Designing a minibinder against a SocA-like Panacea domain protein

The target is an antitoxin SocA-like Panacea domain-containing protein from Bacillales, possibly a single domain of it: MTDIRHILRYFAIHYPYKNELSKTRITKMVYLADWFSSQRHHKQMTKIKWYFDHYGPYVSDVYDAAKKDNKLKIVEEFSAYGSPKLLIALKSKDSLGLEELDKKETKILDKVIEETKTLNWSEFIDYVYSTYPIKNKARYNFLNLAEMAKDEEIEN

The starting design is a minibinder of 63 residues: DVERLFREFLDGDKSNFRERFEAFARYLRREFGIDVSYKEERDGEENLEYLYYTIRDYARARQ

A model of the two together, with the target as the first chain:
């Protein structure tokens, strides 16, 4: 299982639009990484137990990891719409530990970046919410992504 | 239509976001029966996302 900190550091250094890498965006990008890994490799990259409620992702794992990481910082900002937001930014480029990510993992993370980097705020939300697990969450108690990837494959 | 009203909310005064959110939520409940509230335990962007998703689902159900 991949250390969440290395995933967050990877996104913080490689996502091209630093002012868009908010708490909500990076949390959903980690969700996409786990979903793509479940589709391609039949298991999540992380041990996160994903859950979506009426107000978006319910998990605190990603933000908690970001707060504890001495290579990251939390920056308070406002969106283009005036809503308060929290940015996840790189504090230091030294000793990021990215060599702990293997090629299989970085391929997934690069796909997440490529699929999302051109999406504005609403397009990004629509993209994430259109994925099979979120569209079908009412049929499950938790988002068991490995199980859901099998179910999606059978239905297609 | 409700999606135009949301775009007007997004383009409005960027100060006092929470107060504007709550006023818009009261309007949506009164005029459209849409039930949305601001959650203090969530940040502003999370609250805005839920508002967006709620309005989008309302609008698409009526197409």
């Amino acid at each position: 299982m991949t250390d969440i900190r290395h995933i967050l550091r990877y996104f913080a250094i490689h996502y091209p639009y630093k002012n868009e890498l908010s708490k909500t965006r990076i949390t959903k990008m980690v969700y996409l990484a786990d979903w793509f890994s479940s589709q391609r490799h039949h298991k999540q990259m992380t041990k996160i137990k994903w859950y979506f409620d009426h107000y978006g992702p319910y998990v605190s794992d990603v933000y908690d990891a970001a707060k504890k990481d001495n290579k990251l910082k939390i920056v308070e900002e406002f969106s283009a719409y005036g809503s308060p937001k929290l940015l996840i930014a790189l504090k230091s480029k030294d000793s990021l530990g990215l060599e702990e990510l293997d090629k299989k993992e970085t391929k997934i993370l690069d796909k997440v970046i490529e699929e999302t980097k051109t999406l504005n705020w609403s397009e990004f939300i629509d993209y994430v919410y259109s994925t099979y697990p979120i569209k079908n969450k009412a049929r499950y108690n938790f988002l068991n992504l490995a199980e859901m990837a099998k179910d999606e494959e059978i239905e297609n | 239509d409700v999606e135009r009203l949301f775009r007007e909310f997004l383009d409005g005064d960027k100060s006092n976001f929470r107060e504007r959110f709550e006023a818009f939520a009261r309007y949506l409940r009164r005029e459209f029966g849409i039930d949305v509230s601001y959650k203090e335990e969530r940040d502003g962007e999370e609250n805005l996302e839920y508002l967006y998703y709620t309005i989008r689902d309302y609008a698409r159900a009526r197409q």

The site on the target offers positive charge at K23 and K28, negative charge at D53 and D126, and aromatic or nonpolar surface at Y55, Y81, W121, I125 and Y129. The binder meets it mainly with its third helix, helped by two loops and parts of the other two helices. All structures and binding effects described here are computed, and none comes from a laboratory measurement.

Each candidate is built from the working design, the best so far, and compared with it. Substitutions are always in the binder, and target residues are marked as such.

1. The opening candidate carries N16→Q, E46→D and Y53→R. Loop residue N16 has no lasting contact. In the third helix, E46 forms a salt bridge with target K23 and touches target T24, while Y53 rests on target Y129. Is this candidate expected to bind less well than the starting design? Prediction: No, it binds better and becomes the working design. D46 keeps the bridge, hydrogen-bonds to target T24 and touches target Y55, and binder D43 now pairs with target K23 too. R53 lies against target I125 and Y129 and bridges to target D126. Better charge pairing probably helps, though no single substitution can be credited.

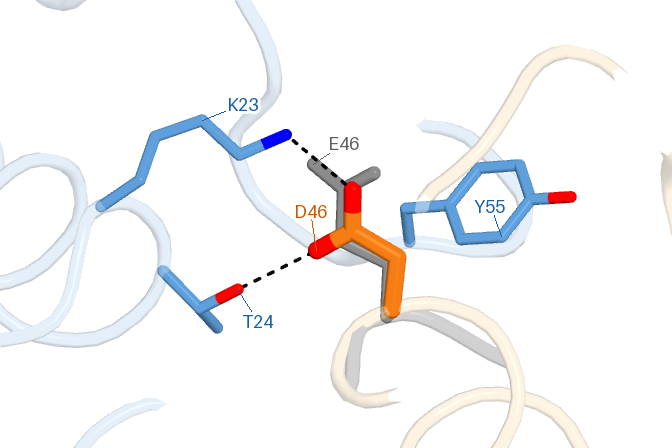
E46→D beside target K23, T24 and Y55, with the old side chain gray, the new one orange and target residues blue. Only one of the repeated predictions is pictured each time, with dashes for its possible hydrogen bonds; a bond that most other predictions lack is treated as absent in the text.

2. Consider L10→M in the first helix and L48→W in the third. Both leucines touch target Y81, and L48 also meets target W121. How does modelled binding compare with the working design? Prediction: It is weaker. Both new residues keep those partners and W48 adds target S83, but the salt bridges of binder D46 and R53 disappear, as does the backbone hydrogen bond from binder G44 to target P84. The bulky tryptophan may nudge the helix out of place.

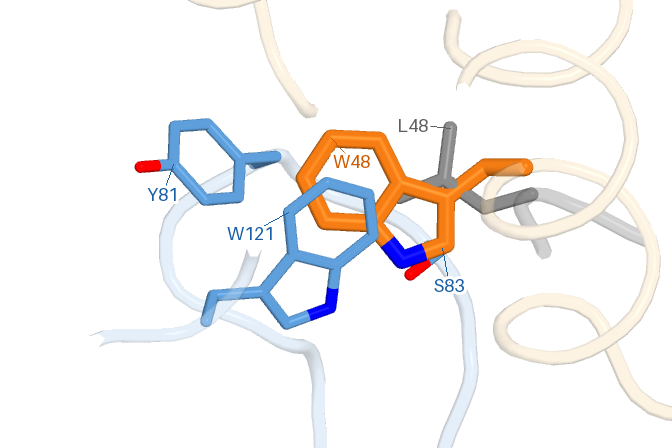
L48→W beside target Y81, S83 and W121.

3. Now take D46→W and Y52→M, both in the third helix. D46 engages target K23, T24 and Y55, while Y52 lies across target W121, S122 and I125 and hydrogen-bonds to target D126. Do these substitutions weaken the computed interaction? Prediction: Yes, they weaken it. W46 only grazes target T24 and Y55, and M52 keeps much of the packing but loses target D126. Nonpolar surface seems a poor exchange for these polar links.

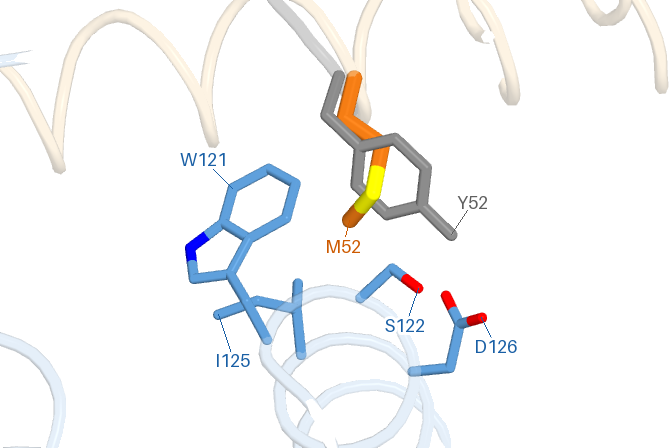
Y52→M beside target W121, S122, I125 and D126.

4. This candidate combines D43→Q and E45→K. Loop residue D43 pairs with target K23. E45, near the start of the third helix, hydrogen-bonds to target S22 and T24, touches target K85 and shares a backbone bond with target P84. Is this an improvement in predicted binding? Prediction: No, it is a large regression. The binder cannot be placed reliably, so its new contacts are unknown. Removing two negative charges and adding a positive one near the target's lysines is a plausible cause.

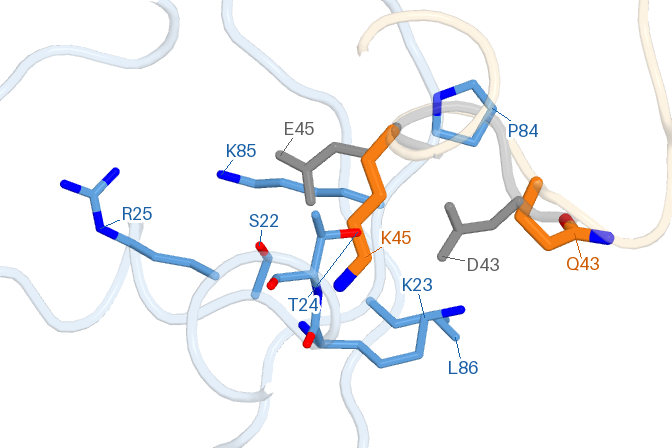
E45→K and D43→Q laid onto the earlier design's pose, near target S22, K23, T24, R25 and K85.

5. Next come K39→Y, R53→V and R56→N. Loop residue K39 touches target Y55. Both arginines bridge from the third helix to target D126, and R53 also covers target I125 and Y129. Is this candidate expected to bind less well? Prediction: Yes, far less well. Its position on the target is too uncertain to read contacts from. Losing both positive partners of target D126 may matter, but the three effects cannot be separated.

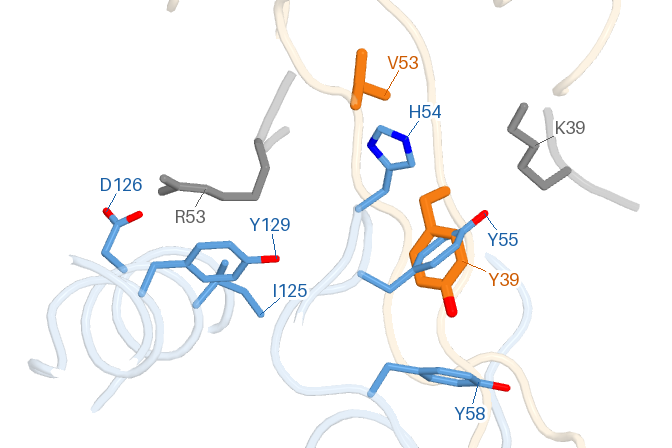
R53→V and K39→Y laid onto the earlier design's pose, near target Y55, I125, D126 and Y129.

6. Suppose we make K14→W, F17→M and E45→R. Loop residue K14 lies along target A80, Y81 and G82, and F17, in the second helix, meets target G82 and S83. E45 hydrogen-bonds to target S22, T24 and P84. How does computed binding compare with the working design? Prediction: The candidate binds more weakly. W14 retains only target G82, M17 has no stable partner, and R45 touches target K85 without the glutamate's hydrogen bonds. Binder D46 also loses its salt bridge. New contacts around target Y55 apparently cannot make up for this.

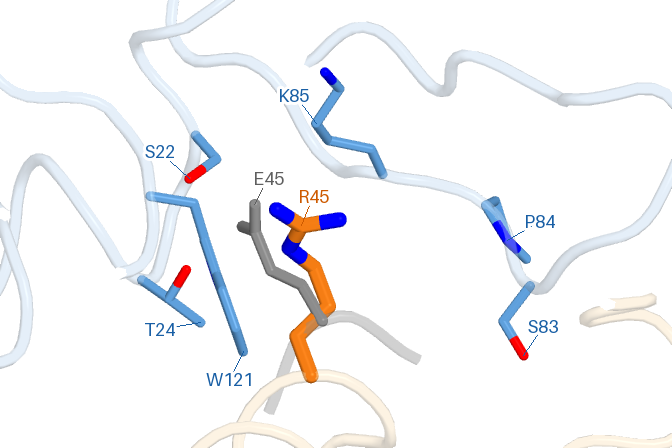
E45→R beside target S22, T24, P84 and K85.

7. Here the substitutions are K14→Y and E49→T. K14 touches target A80, Y81 and G82. E49, in the third helix, bridges to target K28, hydrogen-bonds to target Y129 and rests on target I125. Does this pair weaken the modelled interaction? Prediction: Yes, greatly. The binder shifts on the target. Y14 keeps its neighbours and bonds to the backbone of target A80, but T49 retains only target I125. Threonine is short and uncharged, so the loss of the glutamate's polar links is the likelier cause.

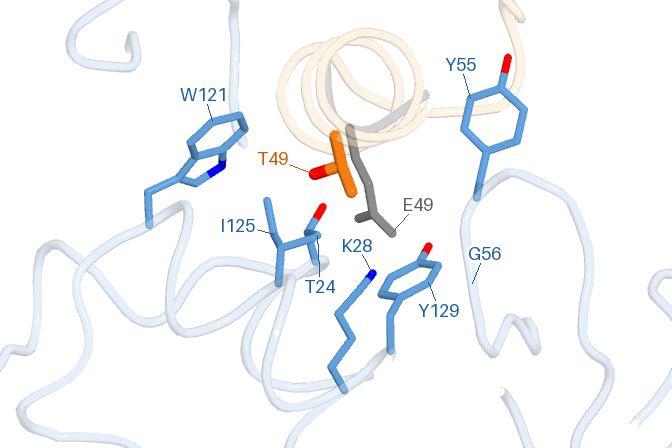
E49→T beside target K28, I125 and Y129.

8. Turn to F6→L and R56→K. F6 reaches from the first helix to target W121, and R56 pairs with target D126. Does this candidate improve predicted binding? Prediction: Yes, it is an improvement, and both substitutions join the working design. Neither L6 nor K56 holds a steady contact, and binder K39 loses its touch on target Y55. The contacts do not explain the gain, though they suggest that the old interactions are dispensable.

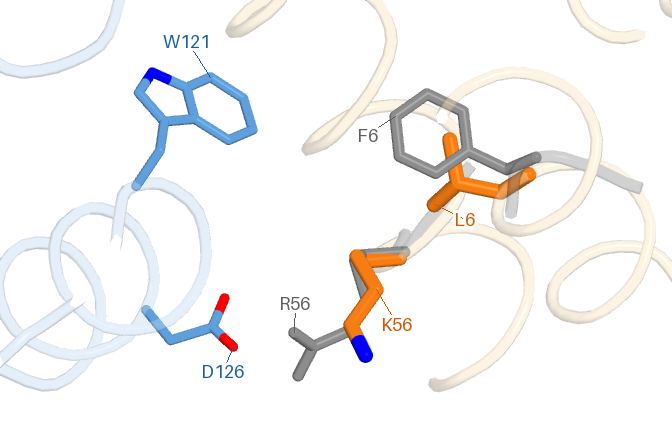
R56→K and F6→L with target W121 and D126.

9. Now try R42→E, G44→Q and R53→H. Loop residue R42 bridges to target D53 and touches target Y55 and Y58. G44 opens the third helix with a backbone bond to target P84, and binder R53 engages target I125, D126 and Y129. Is this candidate expected to bind less well? Prediction: Yes, much less well. E42 keeps only target Y55, Q44 bonds to target S83 instead of P84, and H53 still packs but has no salt bridge. Binder L10 and K14 also leave target Y81. The loss of two bridges and a backbone bond may account for the drop.

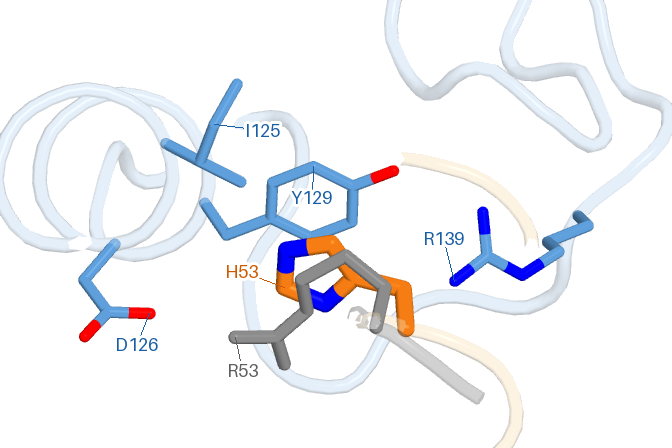
R53→H beside target I125, D126, Y129 and R139.

10. This candidate has F17→M, R42→D and E49→N. F17 meets target G82 and S83, R42 meets target D53, Y55 and Y58, and E49 engages target K28, Y55, I125 and Y129. How does modelled binding compare with the working design? Prediction: It is far weaker. M17 only brushes the target, D42 and N49 both hydrogen-bond to target Y55, and binder E45 trades its bond to target T24 for one to target W121. As in candidate 7, a large drop accompanies the loss of the links to target K28 and Y129, which points to E49 without isolating it.

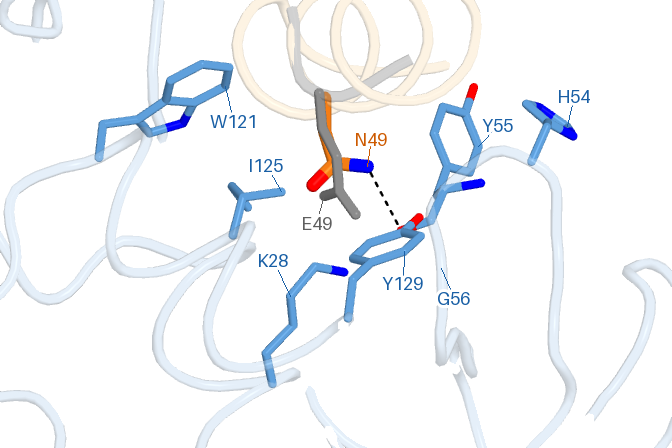
E49→N beside target K28, Y55, I125 and Y129.

11. Take F21→Y with R42→G. F21, in the second helix, has no lasting contact, while R42 pairs with target D53 and lies against target Y55 and Y58. Do these substitutions weaken the computed interaction? Prediction: No, the interaction tightens, and both are carried forward. Y21 also has no steady partner. G42 gives up the salt bridge, but it and binder K39 now hydrogen-bond through their backbones to target Y55. K39 also reaches target H54, and binder F17 reaches target P84. Glycine's flexibility may let the loop settle better, although Y21 could contribute within the fold.

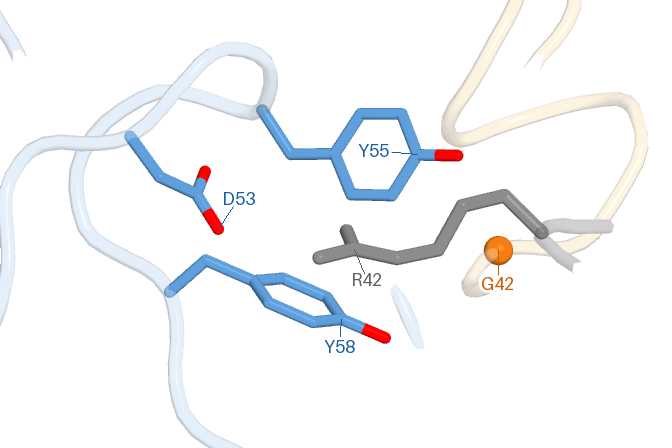
R42→G beside target D53, Y55 and Y58.

12. Next are E41→R, L48→F and R53→M. Loop residue E41 skims target H54, Y55 and Y58. L48 sits against target Y81, S83 and W121, and R53 against target I125, D126 and Y129. Is this an improvement in expected binding? Prediction: No, it is a regression. R41 gains a salt bridge to target D53, but F48 loses target S83 and M53 cannot pair with target D126. The new bridge seems not to offset the lost one, or perhaps a poorer fit at position 48.

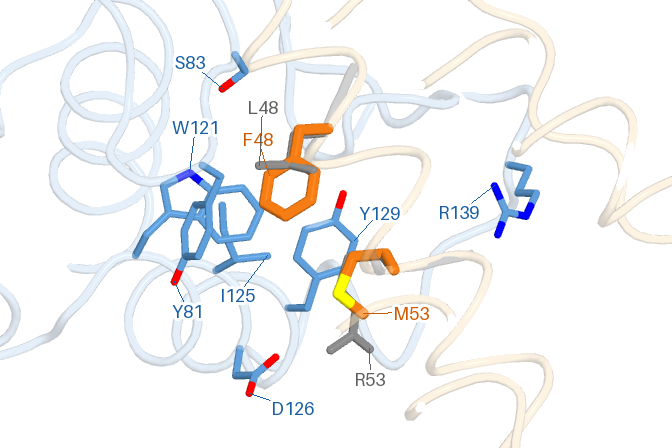
R53→M and L48→F with target Y81, S83, W121, I125, D126 and Y129.

13. Consider L10→F, D46→E and L48→A. L10 touches target Y81, D46 engages target K23, T24 and Y55, and L48 meets target Y81, S83 and W121. Is this candidate predicted to bind less well? Prediction: Yes, less well. F10 adds target W121, which is the only partner A48 retains. E46 still bridges to target K23 but lacks the hydrogen bond to target T24, and binder D43 loses its own bridge. This reverses contacts gained in candidate 1, suggesting that the shorter acid fits better, while alanine may leave a gap.

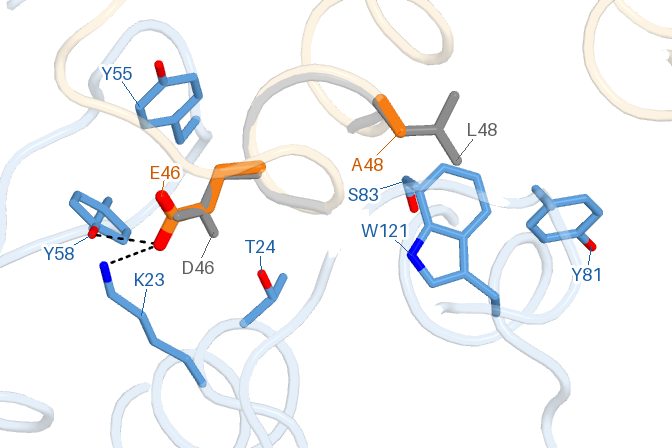
D46→E and L48→A with target K23, T24, Y55, Y81 and W121.

14. Suppose we make K39→L and E45→V. K39 rests on target H54 and Y55, with a backbone bond to the latter. E45 hydrogen-bonds to target S22, T24 and P84 and touches target K85 and W121. How does computed binding compare with the working design? Prediction: It is much weaker. L39 keeps the packing but loses the backbone bond. V45 retains its backbone link to target P84, but its side chain cannot hydrogen-bond to target S22 or T24. Those missing bonds are a likely cause, though L39 may share the blame.

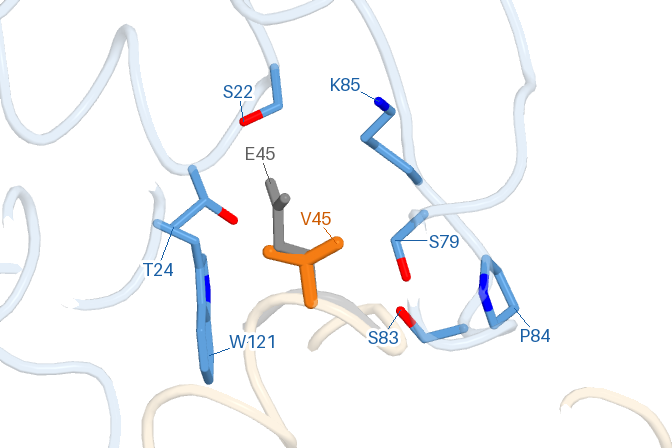
E45→V beside target S22, T24, P84, K85 and W121.

15. Now pair D46→Q with Y52→L. D46 bridges to target K23, bonds to target T24 and touches target Y55, while Y52 spans target W121, S122, I125 and D126. Does this pair weaken the modelled interaction? Prediction: Yes, it does. Q46 offers target K23 only a neutral hydrogen bond and loses target T24, and the bridge from binder D43 disappears. L52 reaches only target W121 and I125. As in candidate 3, the missing charge and hydroxyl may both count.

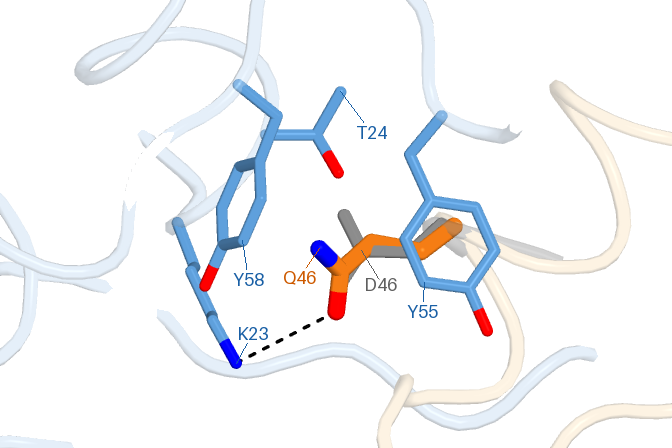
D46→Q beside target K23, T24, Y55 and Y58.

16. Here we have K39→V and R60→T. K39 contacts target H54 and Y55, and R60, late in the third helix, just grazes target N136. Does this candidate improve predicted binding? Prediction: No, binding is about the same, and the working design stays. T60 has no steady contact, while V39 preserves both the packing and the backbone bond to target Y55. Lysine's charge therefore seems unnecessary here, which makes E45→V the stronger suspect in candidate 14.

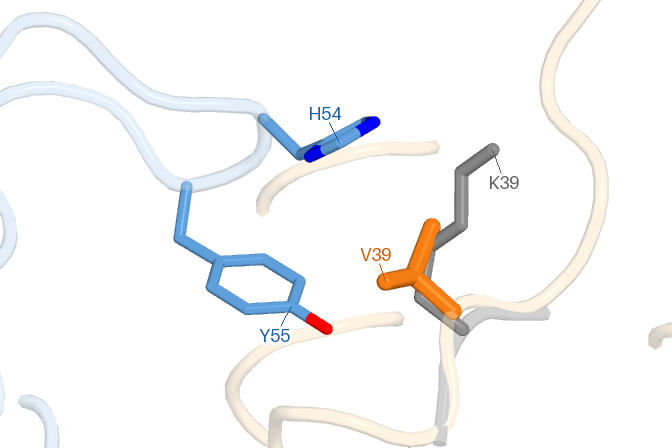
K39→V beside target H54 and Y55.

The best design overall is candidate 11: DVERLLREFLDGDKSQFRERYEAFARYLRREFGIDVSYKEEGDGEDNLEYLYRTIKDYARARQ

It carries F6→L, N16→Q, F21→Y, R42→G, E46→D, Y53→R and R56→K. It is predicted to bind far better than the starting design, and its interface is modelled with confidence.

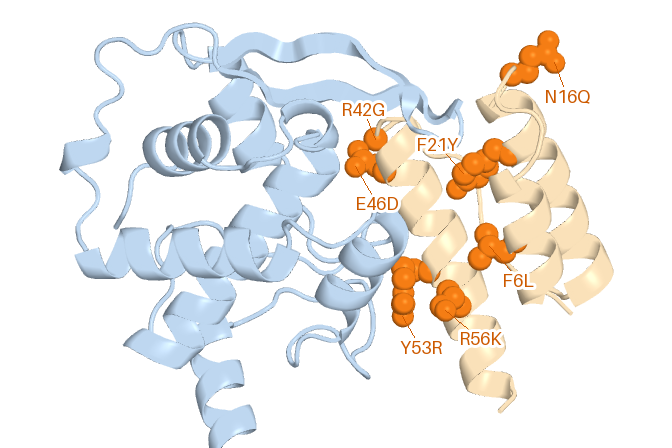
The whole final complex, with the target pale blue, the binder pale orange and side chains that differ from the start as orange spheres.

So what does this target want from a binder? Every candidate changes several residues, so preferences at single positions are inferences. The predictions favor an acidic stretch leading into the third helix: D43 and the short D46 for target K23, E45 for target S22 and T24, and E49 for target K28 and Y129. Further along, they favor side chains that both pack and make a polar link, with Y52 and R53 lying on target I125 and reaching target D126. At position 48, against target Y81 and W121, they favor leucine over a larger aromatic or a small alanine.

Around that core, the predictions favor backbone hydrogen bonds from binder positions 39 and 42 to target Y55 and from 44 and 45 to target P84, with glycine at 42 and 44. Binder L10, K14 and F17 cover the target stretch from A80 to P84, while the original side chains at binder positions 6, 39, 56 and 60 appear replaceable. The changes to avoid are neutralizing or reversing those acids, removing the polar ends at 52 and 53, resizing 48 and, less certainly, placing an acid at 42 near target D53.